Editing a nanobody against a DUF1707 domain-containing protein

The target was the DUF1707 domain-containing protein from Synechococcaceae cyanobacterium SM2_3_1.

Target sequence: MDIASVRAIVDRALADGKLTAAEHDEIEAAILADGVVTVEEMELLESIAEQVRQGQIELIGPDGRPV

Starting nanobody, numbered sequentially along the chain: QVQLQESGGGLVMTGGSLRLSCAVSGRTSDPRFIAWFRQAPGKEREFVSGMDWSGGAAYSADSVKDRFTISRDKTKNTVYLQMNSLKPEDTAVYYCAAARHIIYLLVDELDNSIYWGQGTQVTVSS

Predicted structure:
Amino acid sequence: MDIASVRAIVDRALADGKLTAAEHDEIEAAILADGVVTVEEMELLESIAEQVRQGQIELIGPDGRPV
Amino acid sequence: QVQLQESGGGLVMTGGSLRLSCAVSGRTSDPRFIAWFRQAPGKEREFVSGMDWSGGAAYSADSVKDRFTISRDKTKNTVYLQMNSLKPEDTAVYYCAAARHIIYLLVDELDNSIYWGQGTQVTVSS
């Protein structure tokens, strides 16, 4: 999975304000697939983390509850 | 509860090698991701290399991918970072960290979801 596919997942999560456990797994699998985390991929992960800190995205754990 | 303890840091010449160890202790049902981060003076903490503990897949930042290798020994509950061809810009405190997801480590506000070691200093002289 390439960076464009990862951005699409992020865009869906931003639309509903939640990032589910399955979406966490999908993003991480896509970014980590080739064994190299690029600068662009780290910046994307940092952007997600900032949106979580600001309350724009809620991380949802595997039990369906906020992390 | 998970506890992490780093070791193996020190002073090394440019071009040299070091191997860092992260001993993982505590009875645990997780974490699923263990990673090394580093922080140089005056800089933000940055991801170095990590691995999925259960699957053994390893991942590295582009800046170190050709020089650093992460590995594990499940029988000793220890993760290693082999650092070769060291450069002065690799000088930093290196931290071992564990979480269910890499994003949790970056958010840093998830106290119950993140475990950090104390750090070990690596200094590379010219």

All structures and effects described here came from computation, and none was measured in an experiment.

Round 1 tested p.His101Tyr in the binder's CDR3, which was predicted to be neutral. Histidine had rested against target His24 and Glu28 and hydrogen-bonded to Glu28. Tyrosine touched the same pair but bonded to target Asp25 instead. One polar ring apparently served as well as the other on this acidic helix, and the starting design remained the current lead.

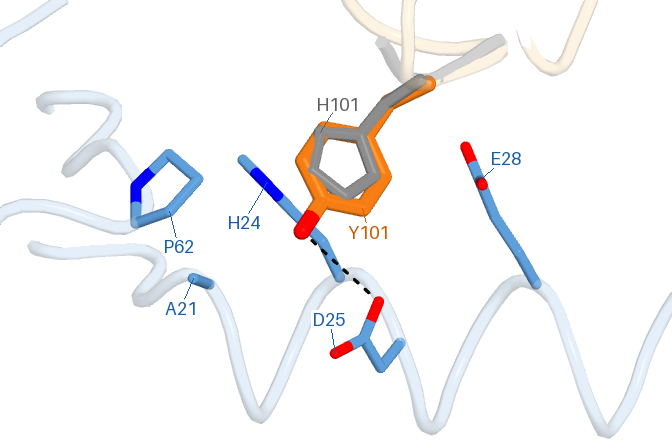
The p.His101Tyr edit beside target His24, Asp25 and Glu28, with the old side chain gray, the new one orange and target residues blue. Here and below, any dashes link polar atoms that lie close in one sampled model; the description keeps to bonds found in a majority of the models.

Round 2 combined p.Tyr59Trp in CDR2 with p.Ile103Gly in CDR3 and was predicted to diminish binding. Binder Tyr59 had covered target Leu32 and Val37, while Ile103 met target Leu45, Ile48 and Leu59. The variant could not be placed reliably. Glycine would strip the side chain from a hydrophobic cluster and tryptophan might crowd its site, but the two effects were not separated.

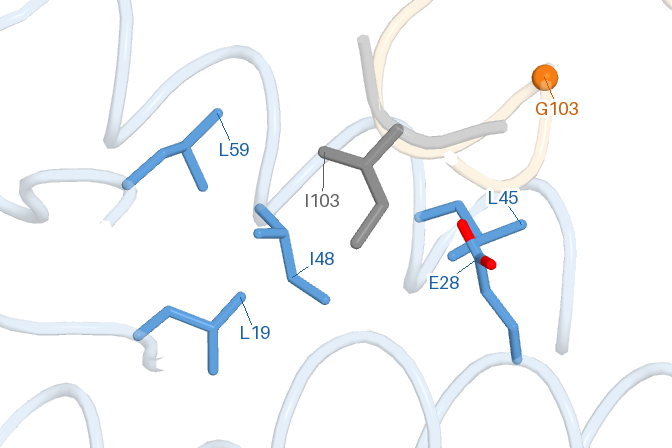
The p.Ile103Gly edit, overlaid on the earlier pose, near target Leu45, Ile48 and Leu59.

In round 3, the CDR3 edits p.Arg100Phe and p.Val107Ile were together inferior by the score. Binder Arg100 had only grazed target Pro62, and Val107 had lain against target Ala49 and Val52. No dependable pose emerged, so neither the lost charge nor the added bulk could be singled out.

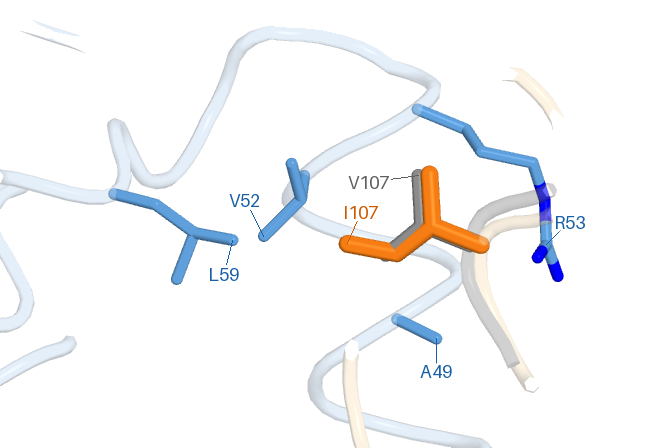
The p.Val107Ile edit near target Ala49, Val52 and Arg53.

Round 4 paired p.Phe33Leu in CDR1 with p.Arg100Ile and was predicted to be deleterious. The original side chains had merely brushed target Leu32 and Pro62, respectively, yet the binding pose became uncertain. Such light contacts did not explain the result. This round and the previous one both removed binder Arg100, whose charge may have suited the acidic target.

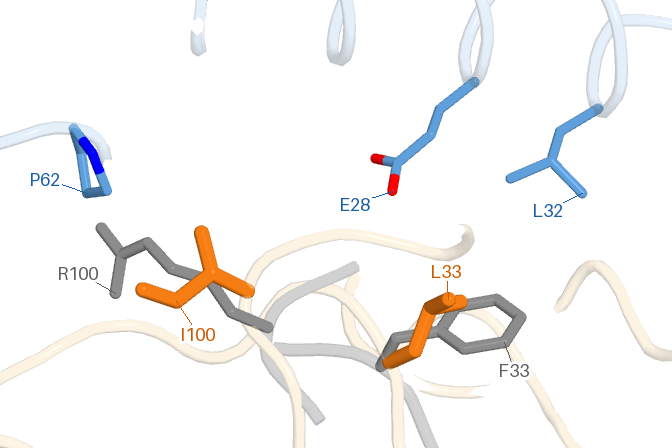
The p.Phe33Leu and p.Arg100Ile edits with target Glu28, Leu32 and Pro62.

Round 5 introduced p.Ala57Ile in CDR2 and p.Ile103Val, a pair predicted to boost binding. Binder Ala57 had made no lasting contact, whereas isoleucine reached target Leu32 and Gly35. Val103 kept target Ile48 and exchanged Leu45 and Leu59 for His24 and Ala49. Binder Arg100 also formed a salt bridge with target Asp25. Wider hydrophobic coverage was a plausible cause, though neither edit was tested alone. Both were carried into the current lead.

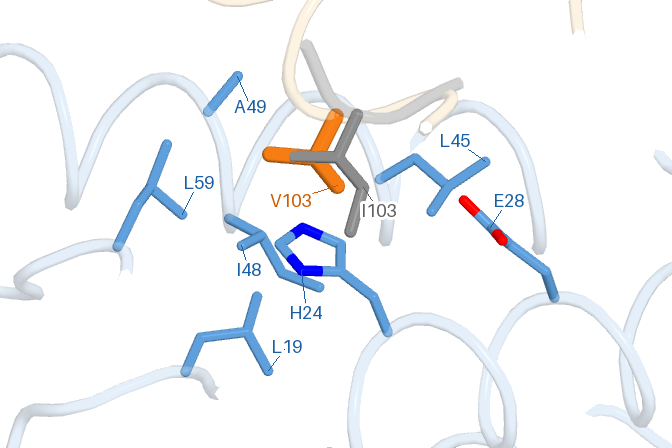
The p.Ile103Val edit among target His24, Leu45, Ile48, Ala49 and Leu59.

For round 6, p.Leu106Ile in CDR3 was predicted to diminish binding sharply. Leucine had sat against target Leu45 and Glu46, with a backbone hydrogen bond to target Arg53. Isoleucine gave no trustworthy pose. Since the two are isomers, branching closer to the backbone probably fitted this helix surface or the binder's loop poorly.

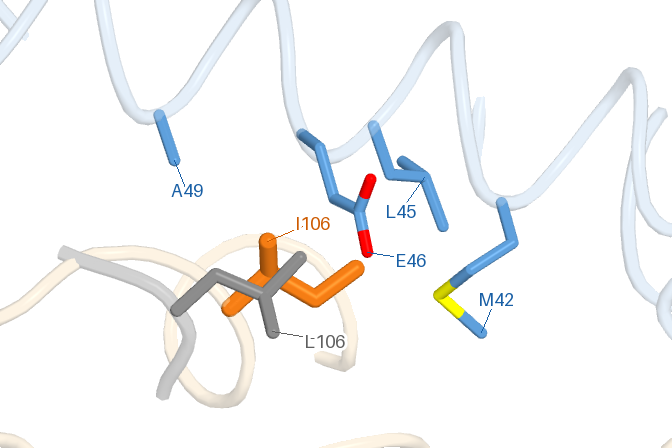
The p.Leu106Ile edit near target Met42, Leu45, Glu46 and Ala49.

Round 7, with p.Tyr59Met and the CDR3 edit p.Ile102Leu, was far inferior by the score. Binder Tyr59 had contacted target Val37 and Met42. Ile102 had touched target Glu28 and Leu45 while its backbone bonded to Glu28. The complex could not be modelled with confidence, suggesting that at least one site needed a particular shape as well as hydrophobicity.

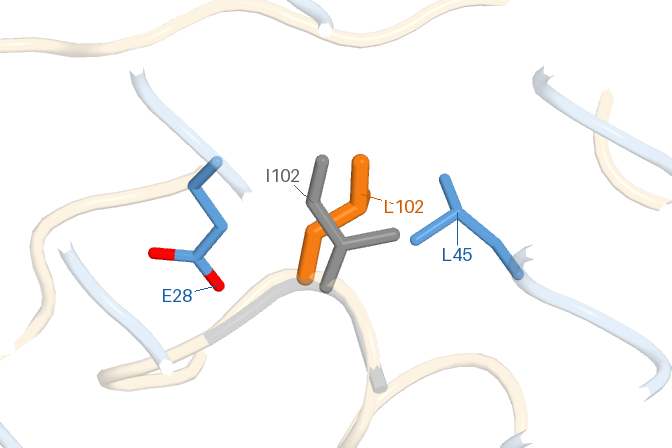
The p.Ile102Leu edit beside target Glu28 and Leu45.

Round 8 made the single edit p.Phe33Gln, which was predicted to be beneficial. In the current lead, phenylalanine had leaned on target Glu28 and Leu32. Glutamine instead hydrogen-bonded to Glu28, and an amide plausibly suited that carboxylate better than a nonpolar ring did. Nearby, binder Tyr59 took over target Leu32 and Gly35 from Ile57. The variant became the current lead.

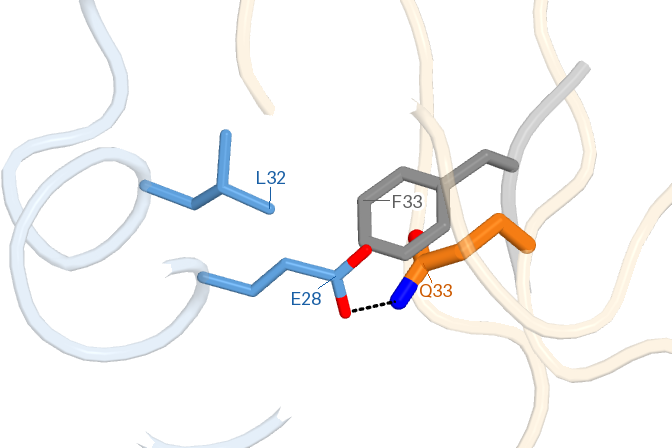
The p.Phe33Gln edit next to target Glu28 and Leu32.

The round 9 edit, p.Ser113Ala in CDR3, was predicted to be neutral. Serine and alanine both only skimmed target Val67, so the hydroxyl seemed to matter little at this edge of the interface. Serine was retained.

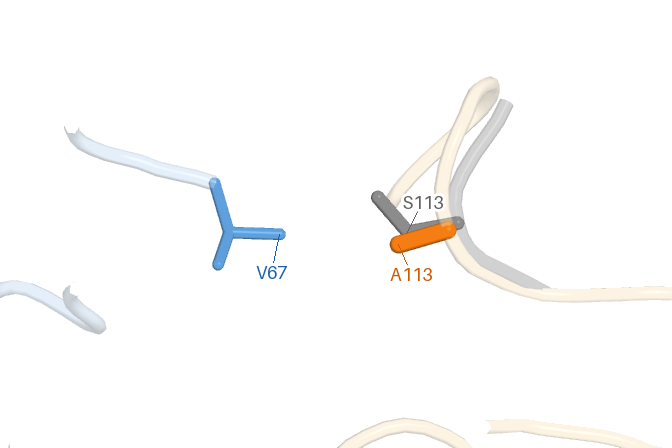
The p.Ser113Ala edit near target Val67.

Round 10 joined p.Ile34Met in CDR1 to p.Asp108Gly in CDR3 and was superior by the score. Neither position held a steady target contact before or after. Binder Ile57 regained target Leu32 and Gly35 as Tyr59 released them, and binder Asp52 returned to Leu32. Direct contacts did not explain the gain, which might have reflected altered loop support or one less negative charge near an acidic target. Both edits entered the current lead.

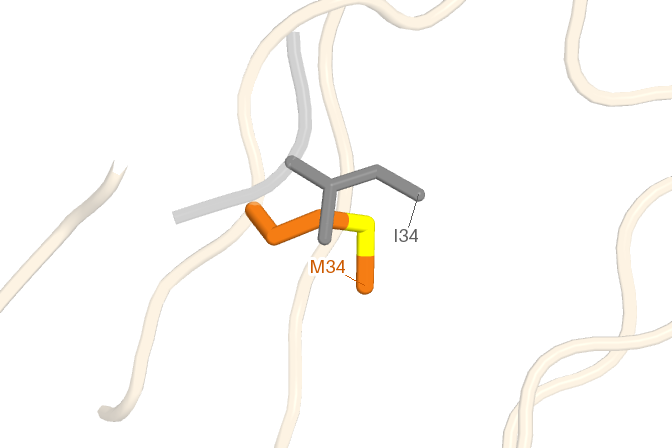
The p.Ile34Met edit, with no target residue close enough to be drawn.

In round 11, p.Ala58Ile in CDR2 together with p.Ile102Phe was predicted to be strongly deleterious. Binder position 58 lost its faint touch on target Val37. Phe102 preserved the backbone bond to target Glu28 but lost isoleucine's packing against Glu28 and Leu45, and binder Tyr59 moved from target Val37 toward Glu46. The ring may have been too bulky, although the other edit could have contributed. The pair was discarded.

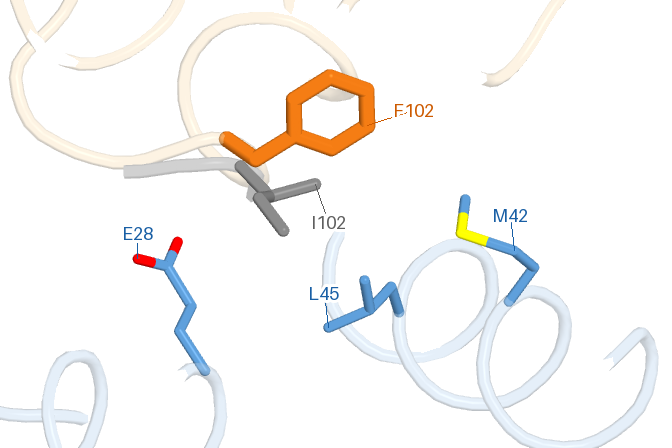
The p.Ile102Phe edit with target Glu28, Met42 and Leu45.

Round 12 tried p.Tyr59His with p.Leu110Gln in CDR3, and the pair was predicted to diminish binding greatly. Binder Tyr59 had covered target Val37 and Met42, and Leu110 had met Leu59 on a target strand. No reliable pose was found. Both edits offered more polar groups to nonpolar partners, so either could have been responsible.

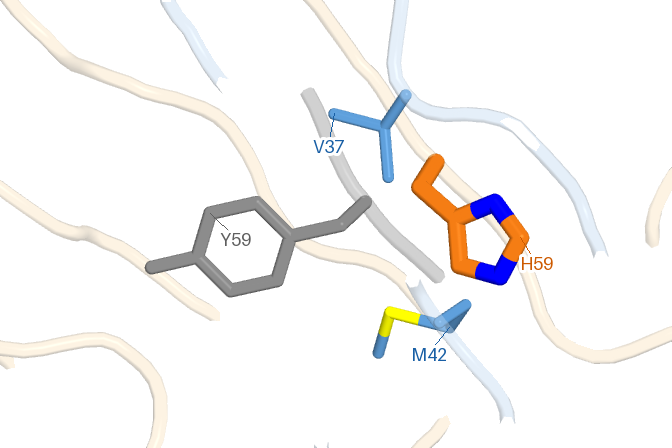
The p.Tyr59His edit beside target Val37 and Met42.

Round 13 brought p.Arg32Tyr in CDR1 and p.His101Lys, which together were far inferior by the score. Binder Arg32 had formed a salt bridge with target Asp25, whereas tyrosine made no stable contact. Lys101 kept histidine's contact with target His24, added Glu28 and formed its own bridge to Asp25, while binder Val103 lost target Ala49. Supplying the charge from another position evidently did not rescue this pair.

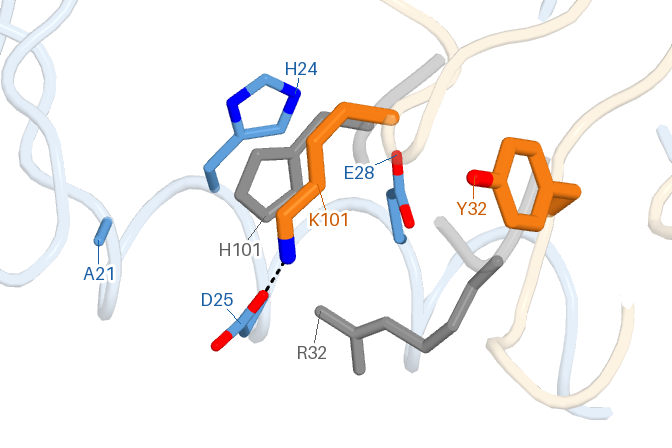
The p.Arg32Tyr and p.His101Lys edits near target His24, Asp25 and Glu28.

Round 14 repeated p.Leu106Ile on the current lead, where it was predicted to be highly deleterious. This time a pose was available. Isoleucine kept target Leu45, Glu46 and the backbone bond to Arg53, but traded Met42 for Ala49. Binder Val103 lost target Ile48 and Ala49, which suggested that the changed branching disturbed neighboring packing too. Leucine stayed.

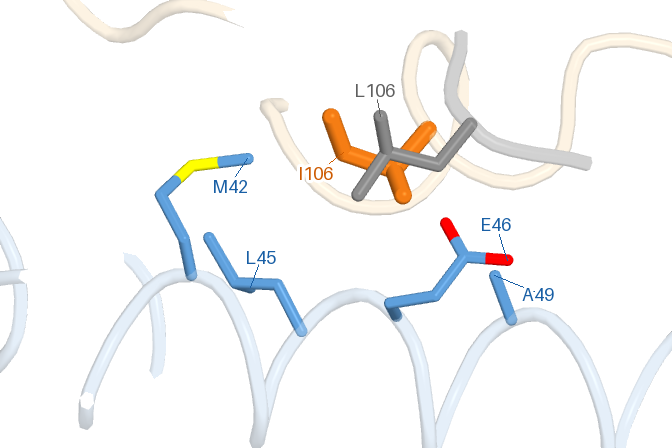
The p.Leu106Ile edit among target Met42, Leu45, Glu46 and Ala49.

In round 15, p.Ile102Arg and p.Tyr104Arg, both in CDR3, were predicted to diminish binding severely. Binder Ile102 had engaged target Glu28 and Leu45, and Tyr104 had spanned target His24, Leu59 and Val67. The variant had no convincing pose. Despite the target's acidity, long charged side chains were probably poor substitutes at one or both of these packing sites.

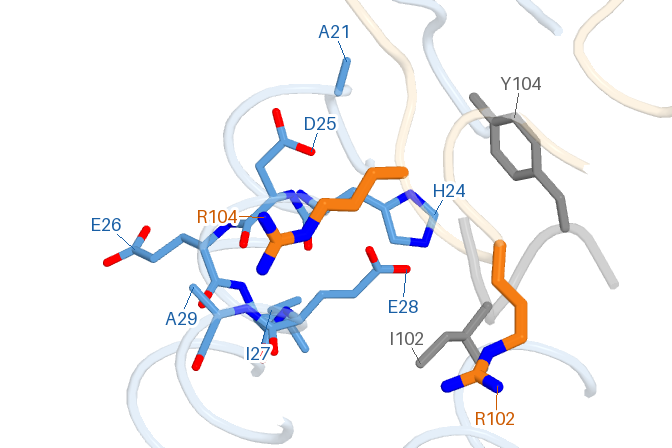
The p.Ile102Arg and p.Tyr104Arg edits, overlaid on the earlier pose, near target His24, Asp25 and Glu28.

Round 16 combined p.Ala58Arg with p.Val107Ile and was inferior by the score. Binder position 58 shifted its marginal contact from target Val37 to Gly35. Ile107 kept target Ala49 and Val52 and added a backbone bond to Arg53. However, binder Asp52 and Ile57 came away from target Leu32 as Tyr59 moved in. The contacts gave no clear cause, and neither edit was kept.

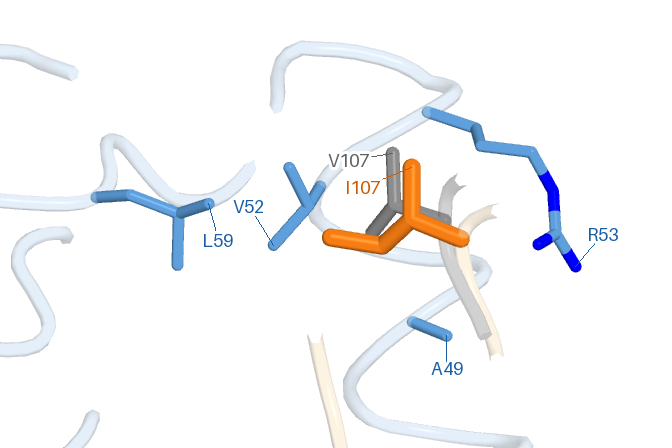
The p.Val107Ile edit beside target Ala49, Val52 and Arg53.

Round 17 examined p.Asp52Asn in CDR2, with a predicted neutral effect. Both side chains touched target Leu32, so this contact seemed indifferent to charge. Hydrogen bonds from binder Gln33 and His101 to target Glu28 appeared without a net benefit, and the current lead was unchanged.

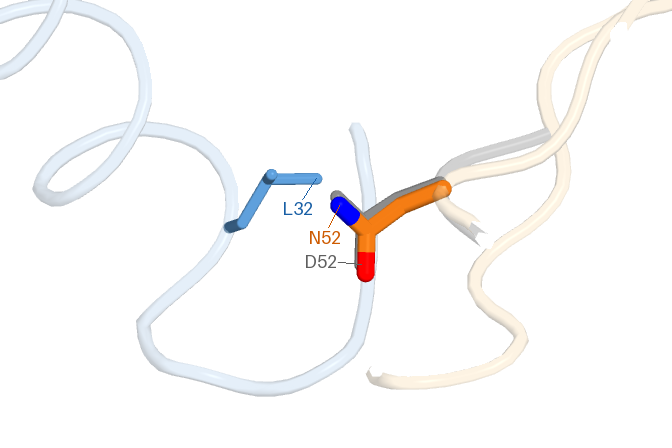
The p.Asp52Asn edit next to target Leu32.

For round 18, p.Tyr104Met with p.Val107Leu was predicted to be strongly deleterious. Met104 held none of tyrosine's contacts with target His24, Leu59 and Val67, while Leu107 still met target Ala49 and Val52. Binder Phe47, in the framework, lost target Met42. New hydrogen bonds from binder Gln33 and His101 apparently could not offset the lost packing.

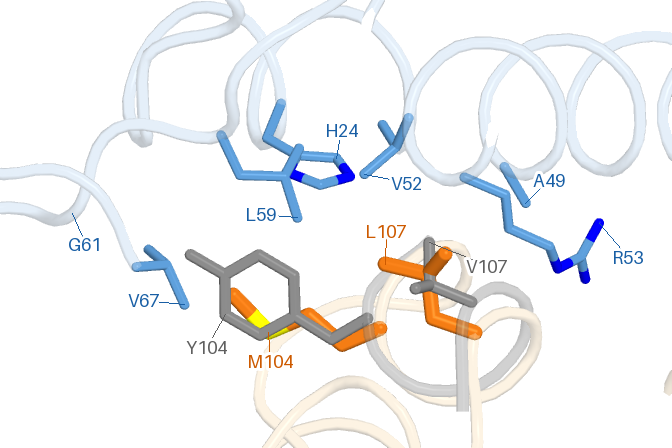
The p.Tyr104Met and p.Val107Leu edits with target His24, Ala49, Val52, Leu59 and Val67.

Round 19 tested p.Tyr104Met alone, and it was predicted to diminish binding. Methionine reached target Val67 but missed His24 and Leu59, suggesting that a broad ring was needed to span all three. The same extra hydrogen bonds appeared as in round 18. The loss was milder here, implying that p.Val107Leu had added a cost in that combination.

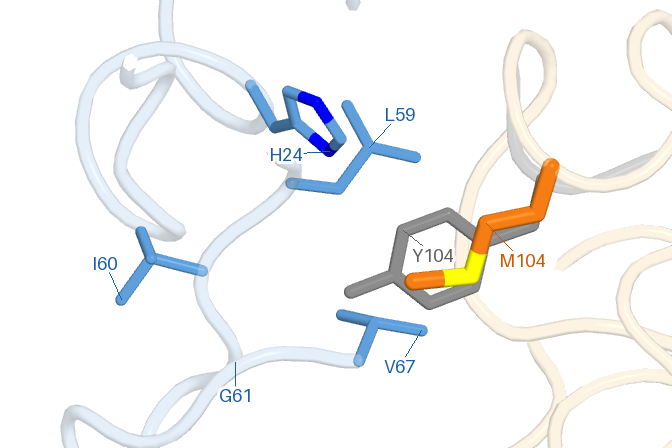
The p.Tyr104Met edit near target His24, Leu59 and Val67.

The best design overall was the lead from round 10, carrying p.Phe33Gln, p.Ile34Met, p.Ala57Ile, p.Ile103Val and p.Asp108Gly. It was far superior to the start by the score, and its interface was modelled with confidence.

Final sequence: QVQLQESGGGLVMTGGSLRLSCAVSGRTSDPRQMAWFRQAPGKEREFVSGMDWSGGIAYSADSVKDRFTISRDKTKNTVYLQMNSLKPEDTAVYYCAAARHIVYLLVGELDNSIYWGQGTQVTVSS

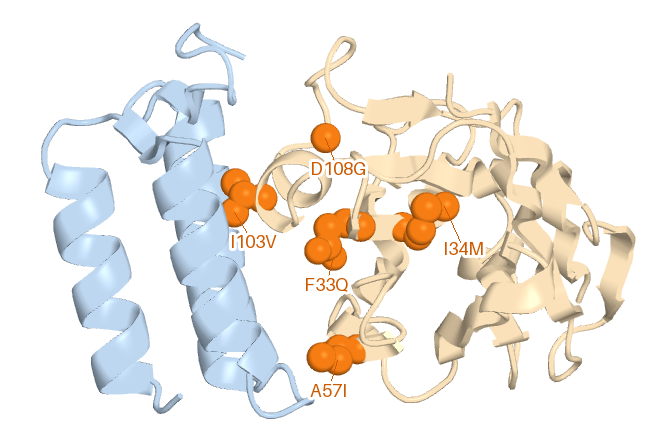
The final complex, with the target pale blue, the binder pale orange and side chains that differ from the start as orange spheres.

The predictions favored a closely fitted hydrophobic CDR3. Binder Ile102 and Leu106 shared target Leu45, with backbone bonds to target Glu28 and Arg53, respectively. Small branched valines at 103 and 107 lay around target Ala49, while aromatic Tyr104 and aliphatic Leu110 covered target Leu59. A second patch used binder Ile57 against target Leu32, Tyr59 against target Val37 and Met42, and Phe47 against Met42. Along the target's acidic helix, the favored binder residues were polar: Arg32 paired with target Asp25, glutamine at 33, and histidine or tyrosine at 101.

The clearest edits to avoid, by these predictions, were isoleucine at binder position 106 and methionine at 104. Replacing binder Arg32, Tyr59, Arg100, Ile102 or Leu110, or enlarging Ala58 or Val107, was also disfavored, though only ever alongside another edit. Overall, the predictions favored preserving side-chain shape in the hydrophobic core, and extra hydrogen bonds did not make up for losing that fit.